Side-chain swaps in a minibinder against a bacterial AAA+ ATPase domain-containing protein

The target was a bacterial AAA+ ATPase domain-containing protein, represented by the sequence: MPDVQRKIVIVSGAPGAGKTTLAVPLAQRLGFPLFSKDFIKETLTDVFGDGGGDLAASRRIGGASMELIWSLASRAPHAVLEANFRPHSDYERNKLTGLGASIIEVHCDCGPAETARRFRKRAAASEHHAAHPLKELPPEMLAEYDCPMGLGAIIEVDTRTPVDLDRVVADVRRLLL

The starting design was a minibinder of 63 residues: MTSQELFLKGLKEFAPNYGPKEKALASLLISALYKTEKDPEKREKIKETGKKVQEIYEEVAKR

This is the structural model for those sequences.
């Protein structure tokens, strides 16, 4: 019997592009679990502390959070993964292809100016978690998010306007068949 | 559902597929969530997930 193809939906886009707002209801509608980098990173930061706002400590916990996702997703028949997947990173591209799954990409984009604005706004919010010490998205980092990962079928989502979740869910389900 | 609920759903659903490494990582994450969660209802759900996952590991081990 041929093996059933594992199906991984990634929600991609720059930090501030509206990924988490989409990823949670999408995963719920699909009946898929969600492995979110920021959720795991915040959990680990609550355990280990934030290093007094040290960016290197934040990056180390973020790296650990991604390694946990790669391990846990490697055995998943299906899941939604949400992270700031870097389209030009050979490391992240190799990790995604190494999952051995059919990839569907839901790519969130609101353009660089709106992305930068949203990132600054969230970083200044009183509810902003200590796991995320960066106050602004560096222009060179933002510039790296100029395209989707492109490792599977792509659904483009413009998050500058209210997202038509029903349409996104239907498109993902069609691609999962 | 919340990010936490969707994460715990995955750990339960995939528990039968996990080898020793994934079992250890999942248990550590469930422990971390329980240790840091302050909402009593969420703490109970995390505890129930930990019990369910352990039961699944034991059931699979008997096969």

All structures and binding outcomes described here were predicted by computation, and none was measured.

The first round made the swap F7L in the binder's first helix, where Phe7 lay against target Phe35, Phe39, Ile40 and Leu72. The swap was predicted to be advantageous, and the variant became the incumbent, the design on which further swaps were made and judged. Leu7 touched only Phe35 and Phe39, and binder Thr36 lost target Val47. The reduced contacts did not explain the gain, although a smaller hydrophobic side chain may have fitted more easily beside the target's rings.

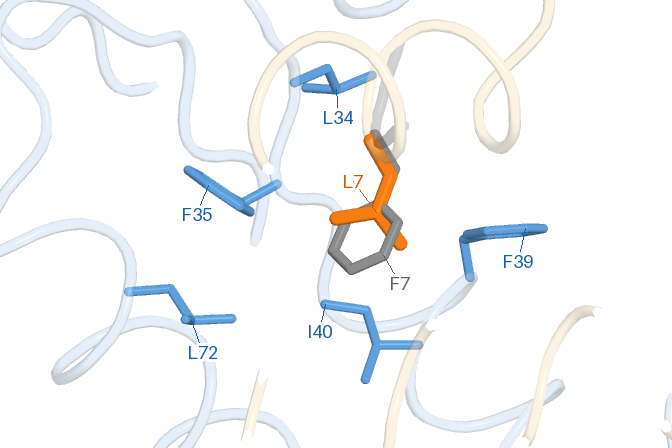
F7L beside target Phe35, Phe39, Ile40 and Leu72, with the old side chain gray, the new one orange and target residues blue. Each close-up shows one of several predicted models, with close polar atoms joined by dashes; the text goes by what most predictions agree on, which may be fewer bonds.

The second round tested S3A near the start of the same helix, where Ser3 touched target Phe39. It was predicted to be tolerated, without benefit, and the incumbent stayed. Ala3 kept the contact, suggesting that the serine hydroxyl contributed little.

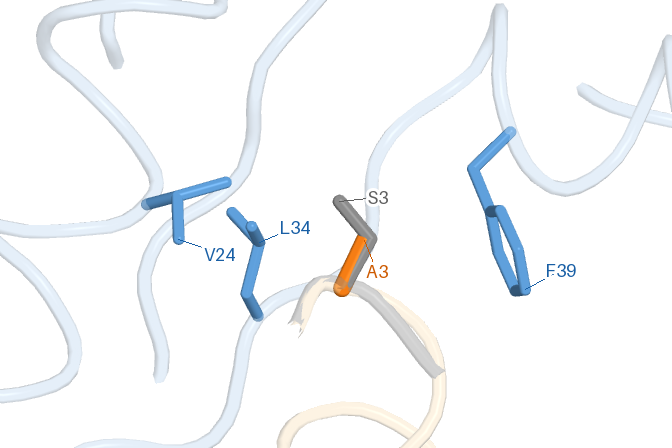
S3A with target Val24, Leu34 and Phe39.

In the binder's second helix, L29M replaced a leucine that rested on target Ile40. Predicted binding was about the same, and the swap was not kept. Met29 reached Thr43 and Leu68 as well as Ile40, but the cost of ordering a more flexible chain may have offset the added packing.

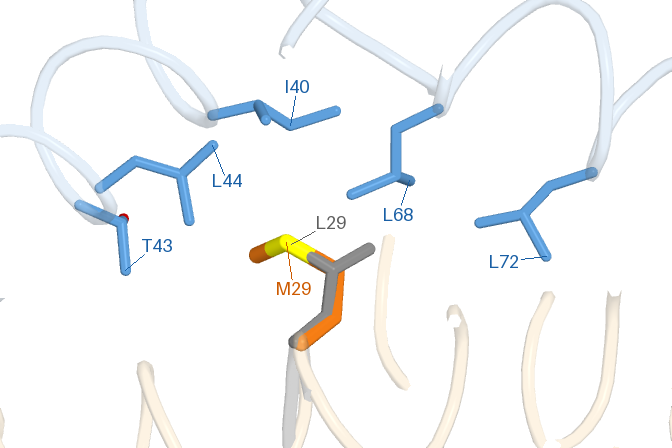
L29M with target Ile40, Thr43 and Leu68.

L6F altered a first-helix leucine that nestled against target Val24, Ala27 and Leu34 and shared a backbone-to-backbone hydrogen bond with Leu34. The variant was inferior by the score. Phe6 touched Ala27, Gln28, Pro33 and Leu34, but lost Val24 and the hydrogen bond. The ring was probably too bulky to sit where leucine had.

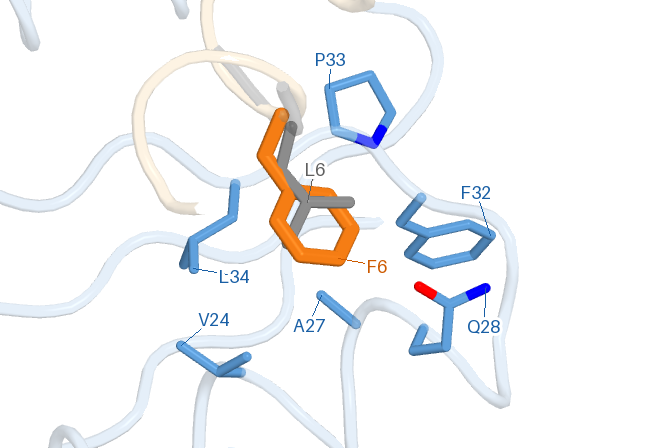
L6F with target Val24, Ala27, Gln28, Pro33 and Leu34.

The fifth round introduced E22H in the second helix, where Glu22 lay along target Arg75 and formed a salt bridge with it. The swap was predicted to be severely damaging. No reliable bound arrangement emerged, so new contacts could not be assigned. Exchanging a flexible, negatively charged side chain for a mostly neutral ring beside the arginine was a plausible cause.

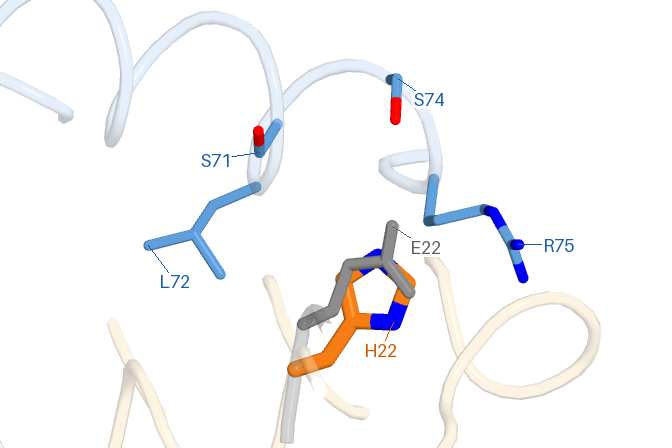
E22H overlaid on the earlier design's pose, with target Ser71, Leu72 and Arg75.

Y18F followed in the loop between the binder's helices, where Tyr18 contacted target Leu72 and Arg75 and hydrogen-bonded to the Leu72 backbone. The variant was about level by the score, and tyrosine stayed. Phe18 kept both packing partners without the hydrogen bond, while binder Lys9 gained target Phe32 and binder Glu22 gained Leu72. The ring appeared to matter more than its hydroxyl.

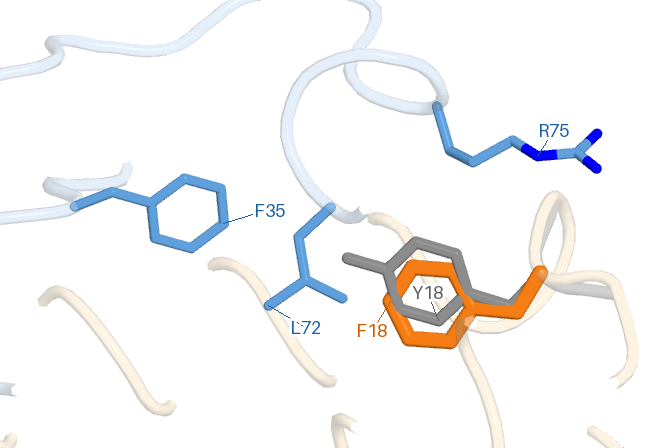
Y18F with target Phe35, Leu72 and Arg75.

S3F returned to binder Ser3 and its contact with target Phe39. Predicted binding hardly changed, and the incumbent was retained. Phe3 spread across target Thr20, Val24, Leu34, Ser36 and Phe39, while the salt bridge between binder Glu22 and target Arg75 disappeared. The effects may have cancelled, or neither may have counted for much.

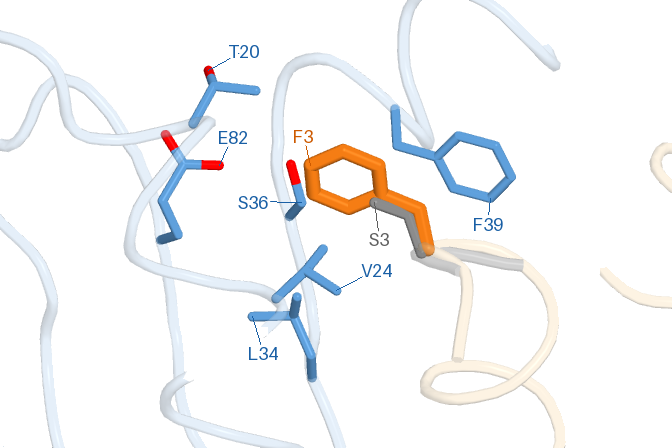
S3F with target Thr20, Val24, Leu34, Ser36 and Phe39.

In the eighth round, E22N put a shorter, neutral amide in place of the glutamate paired with target Arg75. Predicted binding was far weaker. Asn22 hydrogen-bonded to target Ser71 and touched Leu72, leaving Arg75. Binder Tyr18 also lost Arg75, binder Asn17 lost its hydrogen bond to that residue's backbone, and binder Lys9 lost target Pro33. Since S3F had shed the salt bridge at no net cost, the wider loosening around Arg75 seemed the likelier explanation.

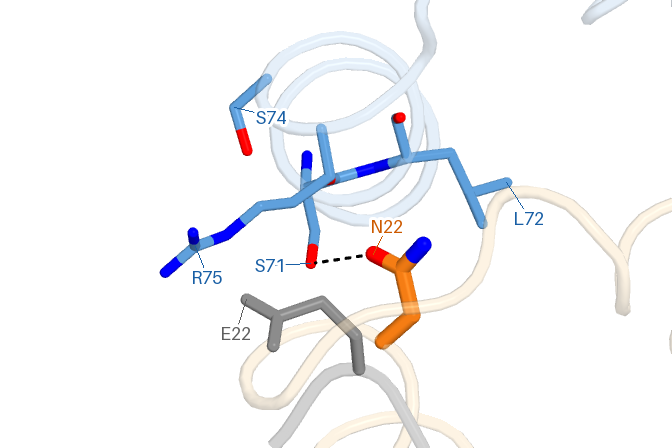
E22N with target Ser71, Leu72 and Arg75.

L6A shortened the binder leucine seated against target Val24, Ala27 and Leu34. It was predicted to destabilize the complex. Ala6 preserved both the packing and the backbone hydrogen bond with Leu34 but did not reach Val24 or Ala27. Although binder Met1 picked up Ala27, the hydrophobic site was probably left underfilled.

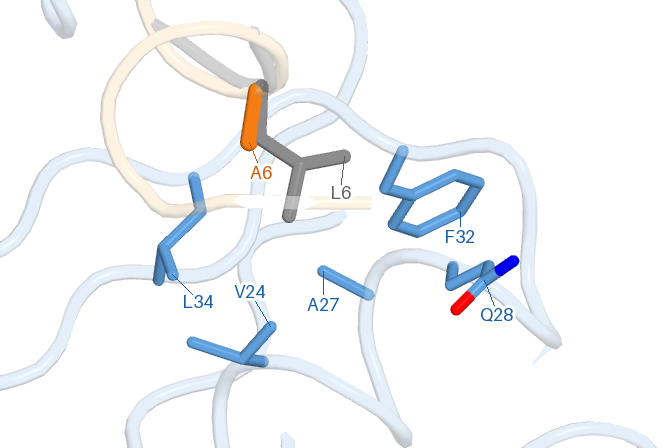
L6A with target Val24, Ala27 and Leu34.

The tenth round applied Y18R to the loop tyrosine lying on target Leu72 and Arg75. The variant was far inferior by the score. Arg18 only grazed those residues, binder Asn17 lost its bond to the Arg75 backbone, and binder Glu22 no longer packed against Arg75. Removing the ring and placing a positive charge beside the target's arginine could both have contributed.

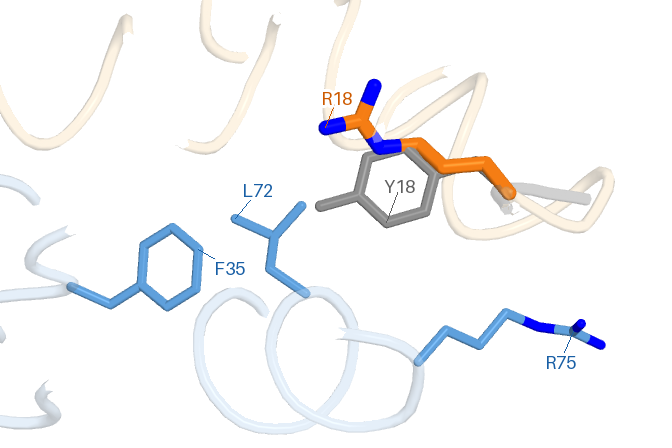
Y18R with target Phe35, Leu72 and Arg75.

L25F enlarged a second-helix leucine that touched target Leu68. The swap was predicted to stabilize the complex, and F7L+L25F became the incumbent. Phe25 covered target Ser71 as well as Leu68, and binder Glu22 gained a hydrogen bond to Ser71. Binder Lys9 added target Phe32, while binder Phe14 exchanged target Phe35 for His78. The benefit may have come from a subtly different seating of the binder as much as from the ring itself.

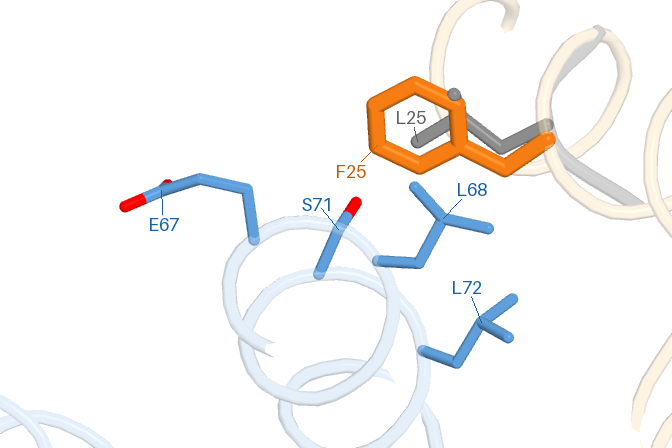
L25F with target Glu67, Leu68, Ser71 and Leu72.

On this background, L11Q changed a first-helix leucine whose partner was target Leu72. Predicted binding was much weaker. The variant could not be placed on the target with any certainty, leaving its contacts unknown. A polar amide was presumably costly to bury against the target's leucine, and it might also have disturbed packing between the binder's helices.

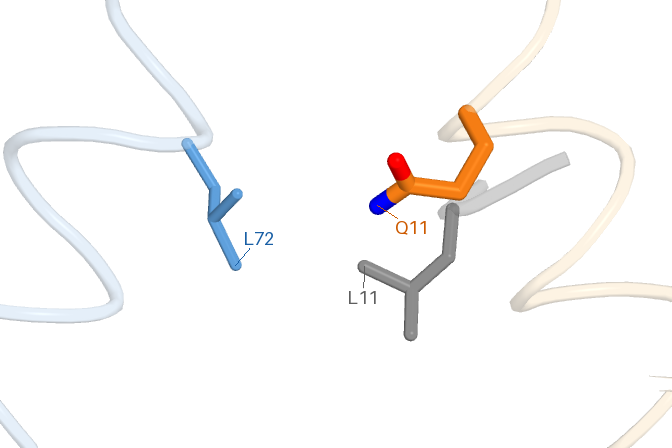
L11Q overlaid on the earlier design's pose, with target Leu72.

L7Q made the same exchange one turn away, where binder Leu7 met target Phe35 and Phe39. It was predicted to be damaging. Gln7 still touched both rings, but binder Lys9 lost target Gly31 and Phe32, and binder Glu13 lost its hydrogen bond to target His78. Reaching this aromatic patch was apparently insufficient without a nonpolar side chain to match it.

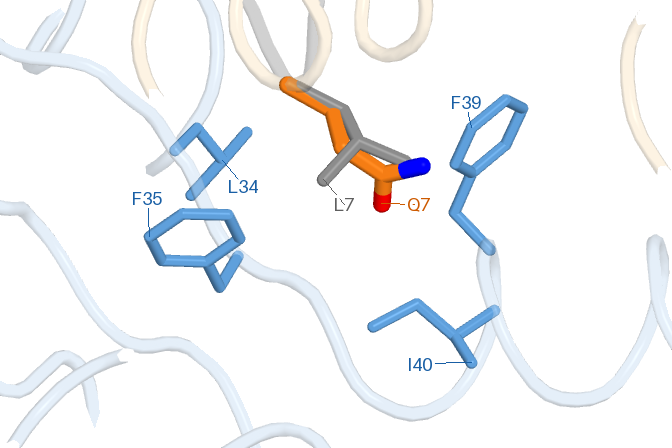
L7Q with target Phe35, Phe39 and Ile40.

The fourteenth round tested L33F in the second helix, where Leu33 leaned on target Phe39 and Thr43. Predicted binding was weaker. Phe33 had the same partners, but binder Leu7 shifted from target Phe39 to Ile40, and binder Leu6 lost its backbone bond to target Leu34. The added bulk may have nudged the first helix out of position.

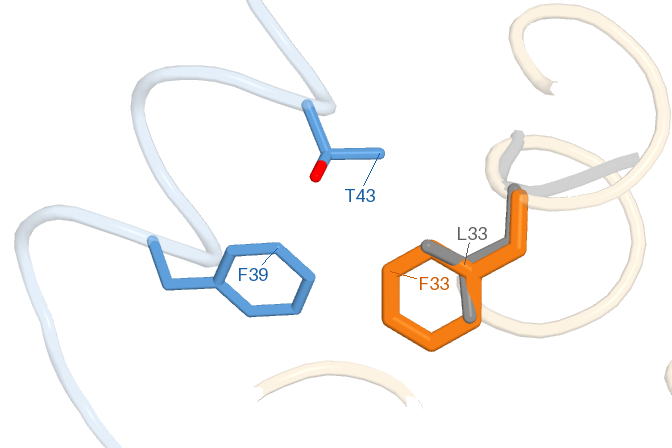
L33F with target Phe39 and Thr43.

F25I replaced the binder ring lying over target Leu68 and Ser71. The swap was predicted to be tolerated but brought no gain, so Phe25 remained. Ile25 touched target Leu68 and Leu72, and binder Leu29 lost target Ile40. Neither aromatic character nor packing against Ser71 therefore seemed essential, and the contacts did not settle why leucine had fared less well.

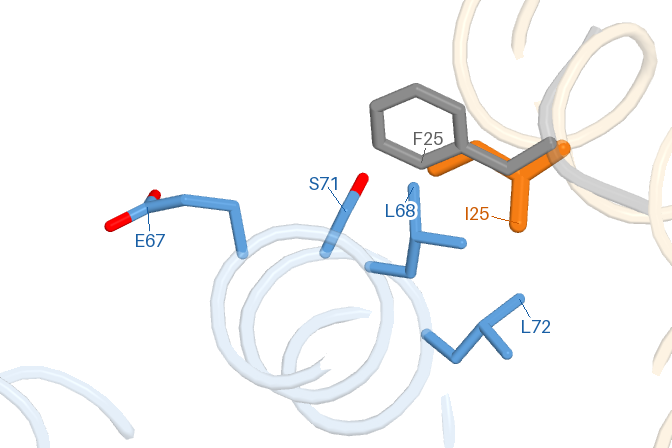
F25I with target Leu68, Ser71 and Leu72.

With L6Q, a polar side chain took the place of the leucine against target Val24, Ala27 and Leu34. This was predicted to destabilize the complex greatly. Gln6 hydrogen-bonded to the Val24 backbone and touched Leu34, but lost the other packing and the backbone bond to Leu34. Binder Lys9 also left target Gly31 and Phe32. The new hydrogen bond appeared a poor substitute for hydrophobic burial.

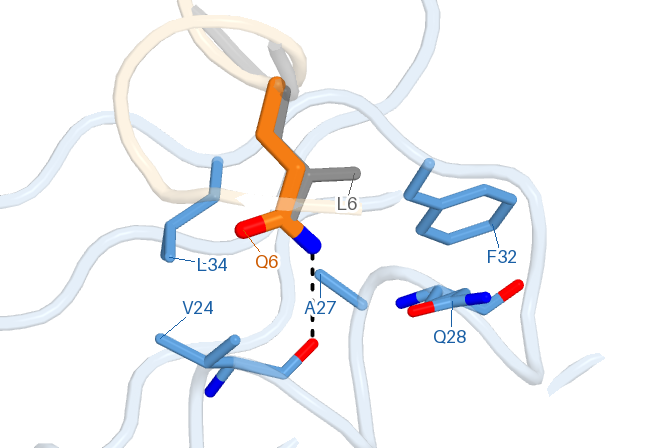
L6Q with target Val24, Ala27 and Leu34.

L6T again changed binder Leu6, with its packing on target Val24, Ala27 and Leu34. The swap was predicted to be highly damaging. Thr6 made only glancing contact with target Pro33 and Leu34, and binder Lys9 again lost Gly31 and Phe32. Short, polar and branched close to the backbone, threonine probably suited neither the site nor the binder's helix.

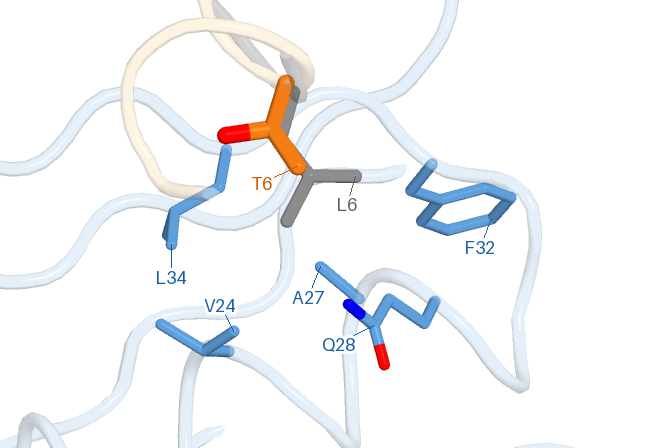
L6T with target Val24, Ala27, Phe32 and Leu34.

Y18W enlarged the loop tyrosine, which in this incumbent touched target Leu72 and Arg75 without its earlier hydrogen bond. Predicted binding was essentially unchanged, and the swap was not adopted. Trp18 kept both partners, consistent with a preference for an aromatic ring of almost any kind. Binder Asn17 gained target Pro77 and lost its bond to the Arg75 backbone, while binder Lys9 lost target Phe32 and binder Glu13 its bond to target His78.

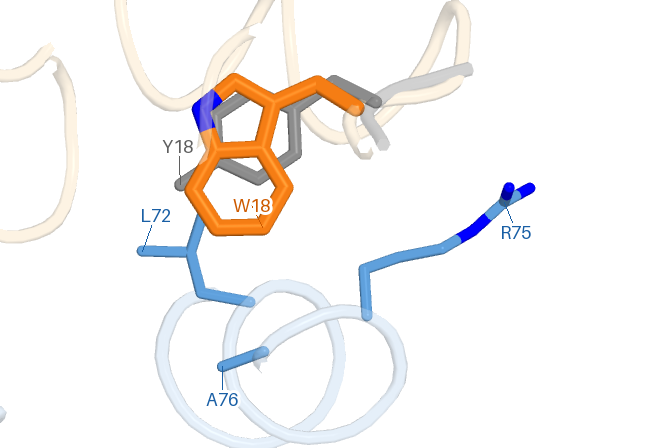
Y18W with target Leu72, Arg75 and Ala76.

The best design overall was F7L+L25F, which was far superior to the start by the score and had a confidently predicted interface. Its sequence was: MTSQELLLKGLKEFAPNYGPKEKAFASLLISALYKTEKDPEKREKIKETGKKVQEIYEEVAKR

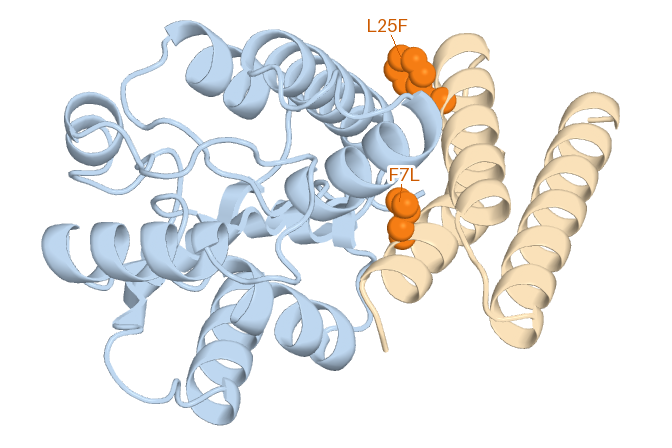
The final complex, with the target pale blue, the binder pale orange and the side chains changed by F7L+L25F as orange spheres.

Taken together, the predictions favored a binder that met this target's hydrophobic surface with nonpolar side chains of matched size. On the first helix, binder position 6 preferred leucine against target Val24, Ala27 and Leu34, with larger or smaller nonpolar residues inferior and polar ones far inferior. Position 7 favored leucine over phenylalanine or glutamine against target Phe35 and Phe39, and position 11 strongly favored leucine over glutamine at target Leu72. On the second helix, position 25 did best with phenylalanine or isoleucine against target Leu68, whereas position 33 preferred leucine to phenylalanine.

Around target Arg75, the predictions favored glutamate at binder position 22 and an aromatic residue at position 18. Positions 3 and 29 accepted the alternatives tried, but wider contact there brought no predicted gain. The changes to avoid were polar residues at binder positions 6, 7 and 11, aromatic bulk at 6, 7 and 33, truncation at 6, and loss of the glutamate or addition of a positive charge beside the target's arginine.